Mutations in a helical minibinder directed at a bacterial ABM domain-containing protein

The binder covered a surface of the target, a bacterial ABM domain-containing protein, formed by one helix, the neighbouring strands and their adjoining loops. This surface combined nonpolar side chains with exposed backbone and charged groups. Nothing here was measured: the structures were predicted, and every binding outcome was inferred from them.

Target sequence: MPITRFIYITIDPADVDKAVDIWKKECGPLMIQQKGCISERLLRSRDAHEFISCSEWDSEADIEMYAHSDAHAEIVRHTRRLKGAKAEVKLYEAVT

Starting binder, 83 residues: SEEEEARRLIRKMEAYMRRLKYWYFMNPDASPELRAAVMALIRLARASIRLYERAGPEERRALIEVFEELLPRLEELLEEAER

Here is the predicted structure of the unmutated complex.
């Protein structure tokens, strides 16, 4: 069952450009190369200092393998450079 | 053997798919038509591989022919994307 994974990211306004750069250069490329990752997009809110990482995955099992991978650990290391950033992960399956 | 050939084709398709997924991520402003074609082919190749993993012998033989047709399409799209 394909799963859509949303990461809801709130960031300090002063760090917006830095966060985008880190994601484009470091985090996104690692994520999309993982087994089971079909796609990744970073979405910016038009009204708030929020981002959504929207990715599609073959299965929840693939997400779990990714969560325990060296690639995930590397992504976490890069995002810790963003002082004060908050992230919440939610998983969804399509109903249509 | 047919199984060895299928695994070889799958590995090549997966390599092309990874490069196309990277390109897709990095190029949100590229041609909408090219982006749509790339994602459609990635999804088709993915689906065919997953079907192969669950298939019986006759279906696997047919899916190998599908892999042989998909590979050059993946390569052509990658060449156009990286142009």
């Amino acid at each position: 069952m394909p799963i859509t994974r949303f990461i809801y990211i709130t960031i300090d306004p002063a760090d917006v450009d830095k966060a985008v750069d880190i994601w484009k250069k470091e985090c996104g490329p690692l994520m999309i190369q993982q087994k089971g990752c079909i796609s990744e997009r970073l979405l910016r809110s038009r009204d708030a200092h929020e981002f959504i990482s929207c990715s599609e995955w073959d299965s929840e099992a693939d997400i779990e393998m990714y969560a325990h991978s060296d690639a995930h650990a590397e992504i976490v290391r890069h995002t810790r450079r963003l002082k004060g950033a908050k992230a919440e992960v939610k998983l969804y399956e399509a109903v249509t | 053997s047919e199984e060895e050939e299928a695994r070889r084709l799958i590995r090549k398709m997966e390599a092309y798919m990874r490069r196309l997924k990277y390109w897709y991520f990095m190029n949100p402003d590229a041609s909408p038509e090219l982006r749509a074609a790339v994602m459609a082919l990635i999804r088709l190749a993915r689906a065919s591989i997953r079907l192969y993993e669950r298939a019986g012998p006759e279906e696997r033989r047919a899916l190998i022919e599908v892999f042989e047709e998909l590979l050059p399409r993946l390569e052509e799209l990658l060449e156009e994307a990286e142009r």

In the starting model, the binder's first helix placed Y22 and F25 against the target helix, while K21 reached the backbone of target C37. From the second helix, R43 and R46 formed salt bridges with target E56 and D58, respectively. A script chose the mutations, and each mutant was made from and compared with the best design so far, called the working design.

1. Y22→R replaced a first-helix tyrosine that lay against target P29 and I32. The mutation was predicted to be neutral and was not kept. The arginine touched the same residues, and binder R50 gained contact with target D58. The aliphatic stem of arginine could probably stand in for the ring here.

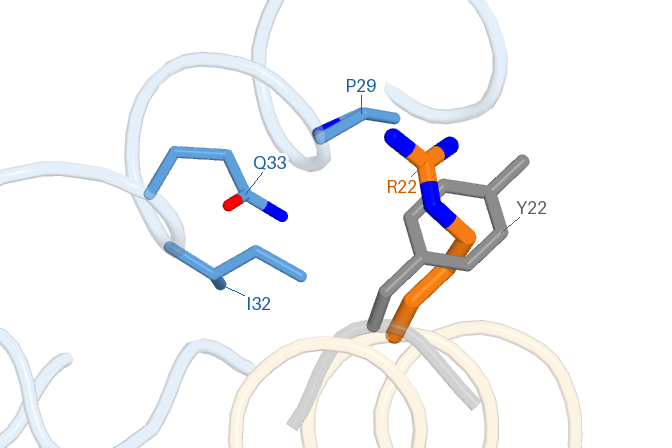
Binder mutation Y22→R beside target P29, I32 and Q33, with the old side chain in gray, the new one in orange and target residues in blue. The close-ups each come from a single predicted structure, whose polar contacts are dashed; the text goes by what most predictions agree on, which may be fewer bonds.

2. R18→Q, K21→M and F25→H were combined in the first helix. R18 had grazed target Q33, K21 had hydrogen-bonded to the backbone of target C37 and leaned on I38, and F25 had contacted target W23, K24, G28, P29, I32 and E40. By the model, this mutant was far less likely to bind, and it was discarded. It could not be placed reliably on the target. Loss of the lysine's amine or a more polar ring at position 25 could have been responsible, but the effects were not separable.

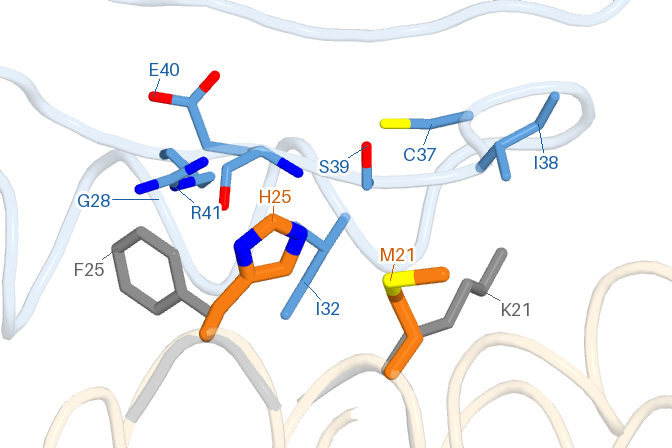
F25→H and K21→M, overlaid on the working design's pose, with target G28, I32 and C37 to R41.

3. M39→L changed a second-helix residue in marginal contact with target I38 and S39. Predicted affinity increased, and the mutant became the working design. The leucine remained just as peripheral, but binder Y24 now met target S39 and binder R50 met target D58. The benefit may have been indirect, with the less flexible leucine adjusting how the helices sat.

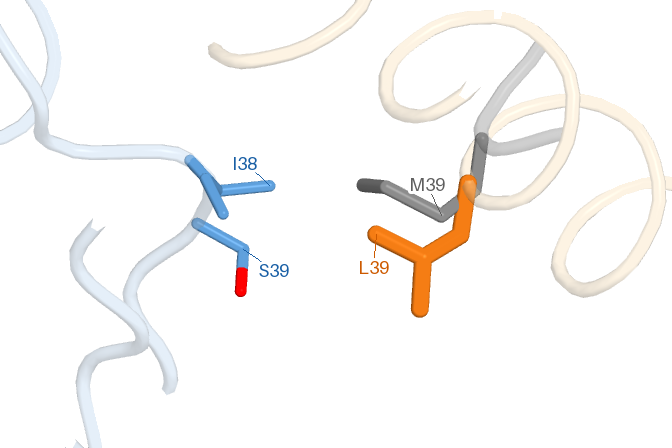
M39→L next to target I38 and S39.

4. F25→E put a carboxylate in place of the first-helix ring that covered target W23, K24, G28, P29 and E40. The predicted effect was strongly negative, so F25 stayed. No dependable binding pose emerged. A negative charge was probably ill suited to the nonpolar surface of target G28 and P29, especially with target E40 nearby.

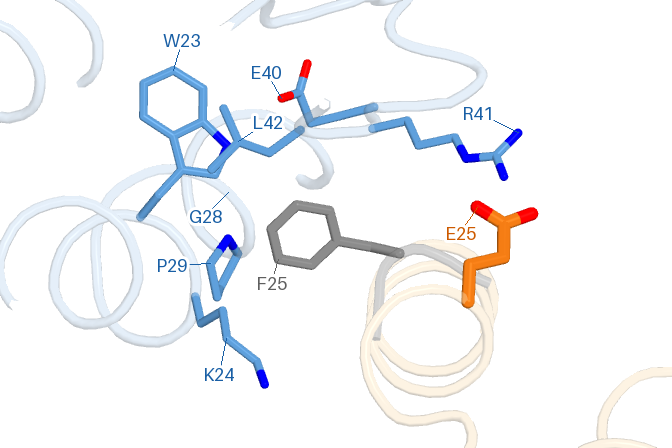
F25→E among target W23, K24, G28, P29 and E40 to L42.

5. R43→H altered the second-helix arginine paired with target E56. The mutation was predicted to be deleterious and was dropped. The histidine rested on target I38 and formed no salt bridge, while binder K21 lost a hydrogen bond that it had made to the backbone of target I32 in the working design. Shorter and mostly uncharged, histidine presumably could not replace the ion pair.

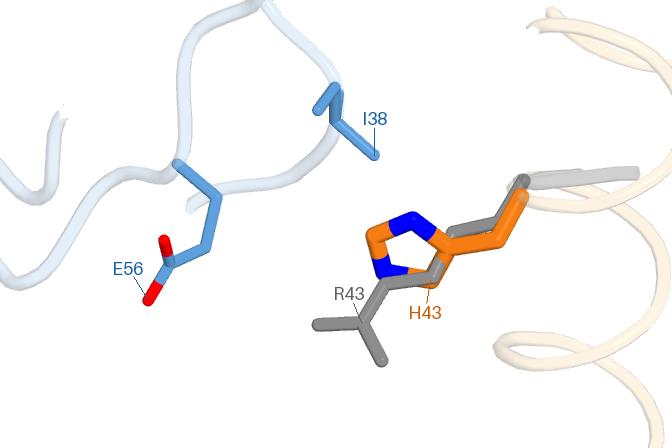
R43→H with target I38 and E56.

6. F25→L substituted a branched aliphatic side chain for the ring spanning target W23, K24, G28, P29 and E40. Predicted affinity decreased, and the working design was unchanged. Leucine still reached target G28, P29 and E40, but no longer W23 or K24. Nonpolar character apparently preserved part of the interaction, whereas covering the patch took something larger.

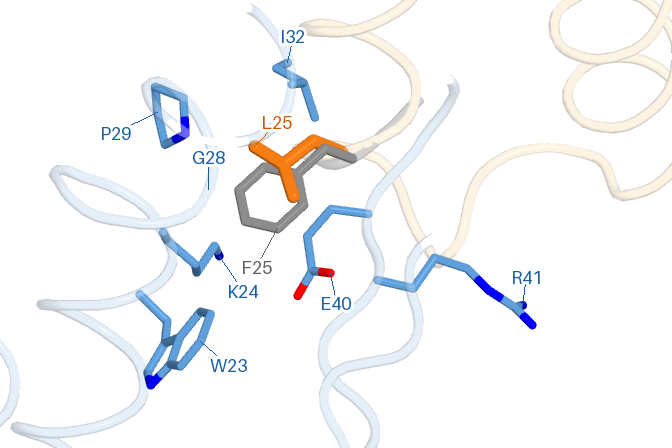
F25→L facing target W23, K24, G28, P29, I32, E40 and R41.

7. F25→A reduced the same side chain, which lay across the target helix and E40, to a methyl group. The model rated this mutant much less likely to bind, and it was rejected. Its position on the target was uncertain. Alanine probably gave up most of the packing that leucine had retained.

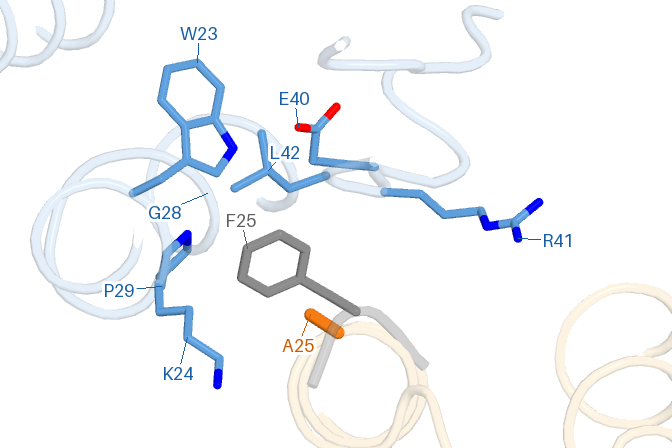
F25→A, superimposed on the working design's pose, near target W23, K24, G28, P29 and E40.

8. R50→Y exchanged a second-helix arginine that lay against target D58 and formed a salt bridge with it. The change was predicted to be strongly deleterious and was not adopted. No reliable complex was obtained, so the tyrosine's contacts were unknown. A rigid, neutral ring may have fitted this acidic loop site poorly compared with a flexible, positive side chain.

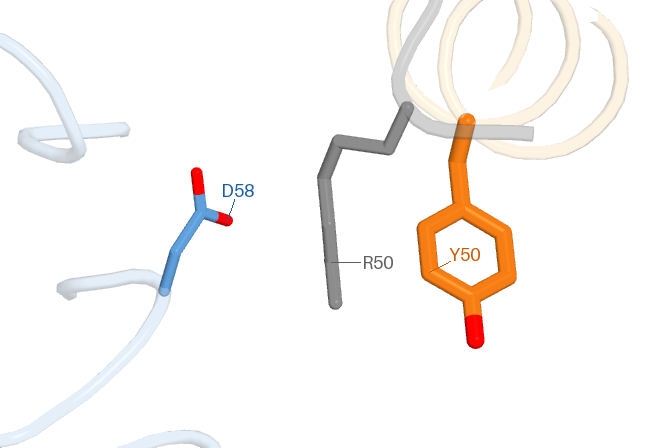
R50→Y opposite target D58.

9. F25→A and M26→R in the first helix were joined by R46→N in the second. F25 had covered the patch around target G28 and P29, M26 had brushed target K24, and R46 had formed a salt bridge with target D58. Predicted affinity fell sharply, and none of the mutations was kept. The model found no convincing pose. F25→A alone had been enough for such a result, so the influence of the other two remained unclear.

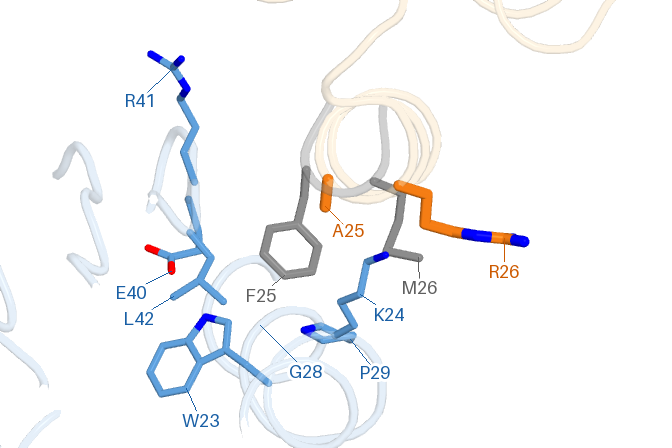
F25→A and M26→R, laid onto the working design's pose, with target W23, K24, G28, P29 and E40.

10. I42→L swapped isomers at a second-helix position that only skimmed target I38. The predicted effect was positive, and the mutation joined M39→L in the working design. The leucine touched target I38 just as lightly, although binder R43 gained packing against target E56. Leucine's greater helix propensity may have helped, but its own contacts did not explain the gain.

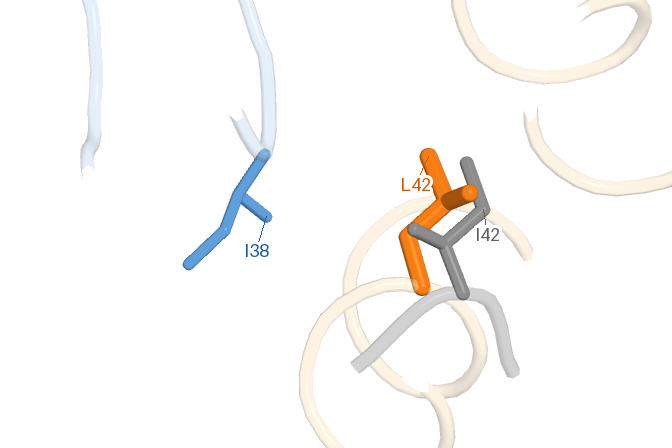
Binder I42→L beside target I38.

11. K21→L replaced the first-helix lysine that lay along target I32 and I38 and hydrogen-bonded to the backbone of target I32 and C37. This mutant was far less likely to bind, by the model, and K21 was retained. No well-defined pose was predicted. Leucine offered nonpolar surface but no side-chain donor, suggesting that the lysine's reach to the target's backbone carbonyls mattered.

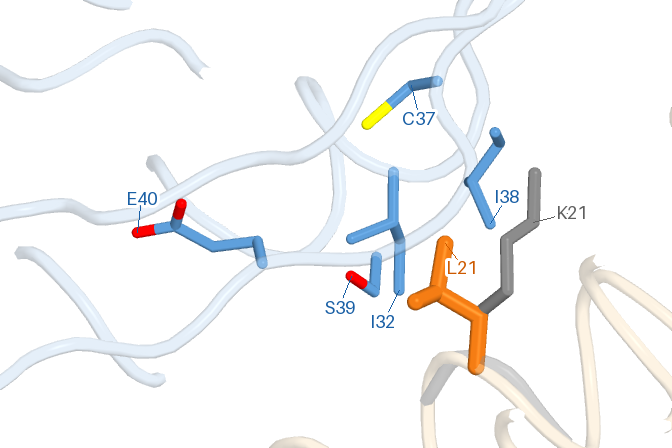
K21→L, overlaid on the working design's pose, with target I32 and C37 to E40.

12. R46→H changed a second-helix arginine that, in the working design, rested on target I38 and D58. Predicted affinity increased greatly, and the mutation was carried forward. Histidine kept those contacts, added target G36 and hydrogen-bonded to D58. Binder R50 switched its salt bridge from target D58 to D62, and binder K21 lost its bond to the backbone of target I32, so neither lost interaction appeared essential. The compact, polar ring probably fitted between the target loops better than arginine had.

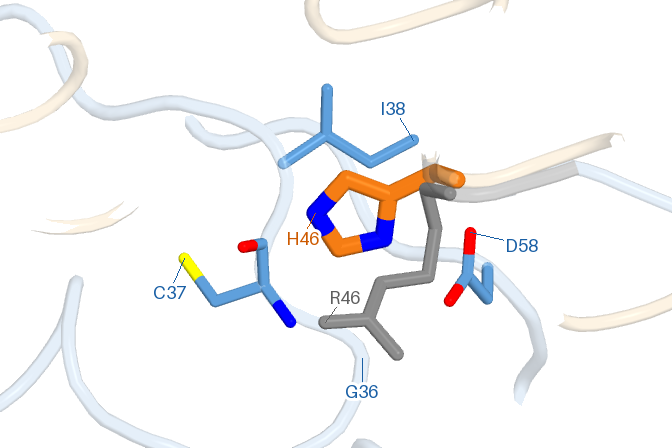
R46→H among target G36, C37, I38 and D58.

13. R18→L, S31→D and L51→E were introduced together. R18, in the first helix, had contacted target Q33, whereas S31 in the loop and L51 in the second helix had no consistent target partner. The combination was predicted to be beneficial, and all three entered the working design. L18 lay against both target I32 and Q33, while D31 and E51 still made no stable contact. Binder F25 traded target W23 for target L42, and binder R50 hydrogen-bonded to the backbone of target D58, giving up its packing there and its salt bridge with D62. Better nonpolar coverage of target I32 was a plausible cause, but no mutation was tested alone.

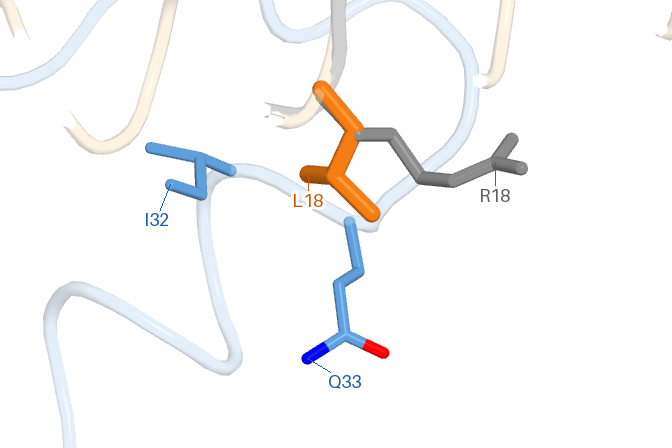
R18→L alongside target I32 and Q33.

14. L18→Y, Y22→D and H46→F involved both helices. L18 had touched target I32 and Q33, and Y22 target P29 and I32. H46 had sat against target G36, I38 and D58, with hydrogen bonds to D58 and the C37 backbone. The predicted effect was large and negative, and the mutant was set aside. Its binding arrangement could not be established. A charge beside nonpolar residues, the loss of histidine's hydrogen bonds or extra bulk at position 18 could each have contributed.

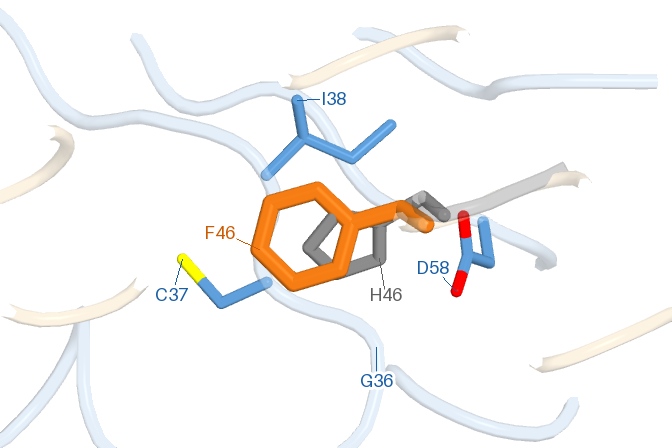
H46→F, superimposed on the working design's pose, with target G36, C37, I38 and D58.

15. K21→P placed proline within the first helix, where lysine had contacted target I32 and I38 and bonded to the C37 backbone. Predicted affinity dropped steeply, and the mutation was not retained. The model gave no trustworthy placement. Like leucine, proline lacked the amine, and it probably also distorted the helix.

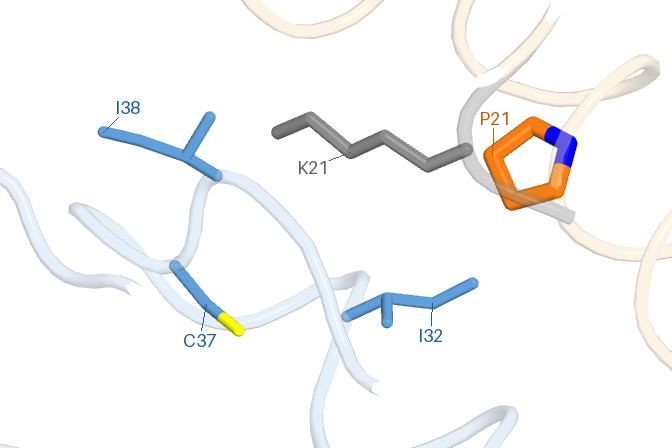
K21→P near target I32, C37 and I38.

16. F25→N introduced a small amide where the ring had covered target K24, G28, P29, E40 and L42. The mutation was predicted to be highly deleterious, and the working design stood. Asparagine hydrogen-bonded to the backbone of target E40, but the ring's packing was gone, and binder M26 lost contact with target K24. The new polar bond apparently could not repay the loss of buried nonpolar surface.

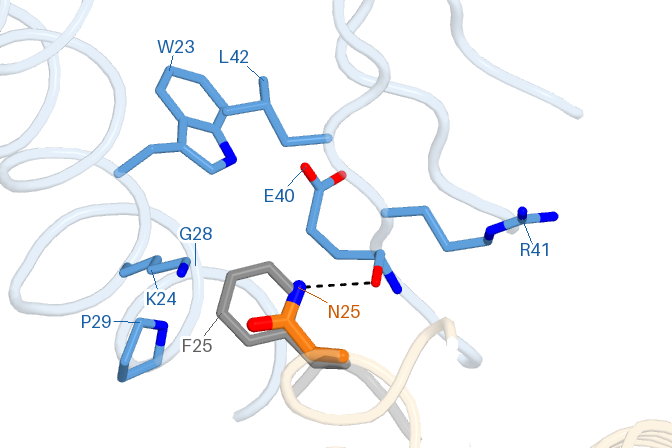
F25→N with target W23, K24, G28, P29 and E40 to L42.

The best design overall was mutant 13, which carried R18→L, S31→D, M39→L, I42→L, R46→H and L51→E. By the model, it was far more likely to bind than the starting design, and its interface was predicted with confidence.

Final binder: SEEEEARRLIRKMEAYMLRLKYWYFMNPDADPELRAAVLALLRLAHASIREYERAGPEERRALIEVFEELLPRLEELLEEAER

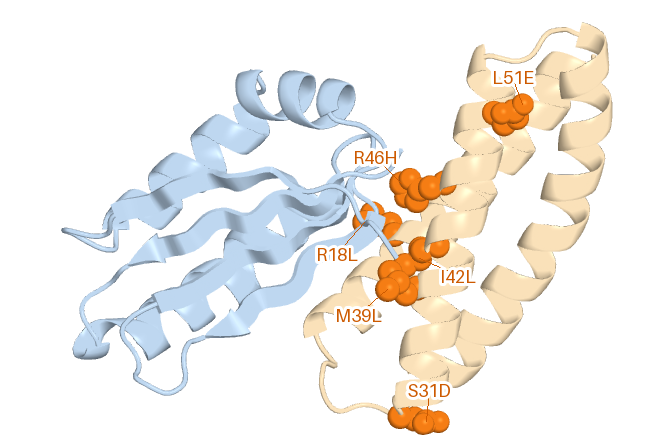
The whole final complex, with the target in pale blue, the binder in pale orange and side chains that differ from the start as orange spheres.

On the binder's first helix, the predictions favored a large, nonpolar ring at position 25, lying over target G28 and P29. Leucine was a partial substitute, and small, polar or acidic residues fared much worse. They also favored lysine at position 21, able to lie along target I32 and I38 while bonding to the C37 backbone, over leucine or proline. Position 22 accepted tyrosine or arginine against target P29 and I32. Leucine at position 18 extended this contact surface, although its support came only from a combined mutant.

On the second helix, the predictions favored arginine at position 43 for target E56, histidine at position 46 for the site lined by target G36, C37, I38 and D58, and arginine at position 50 near target D58, with leucines at the peripheral positions 39 and 42. Histidine at position 43 and tyrosine at position 50 were changes to avoid. Overall, the modelled target preferred nonpolar packing on its helix, hydrogen-bond partners for its exposed loop backbone and long, positive side chains along its acidic edge.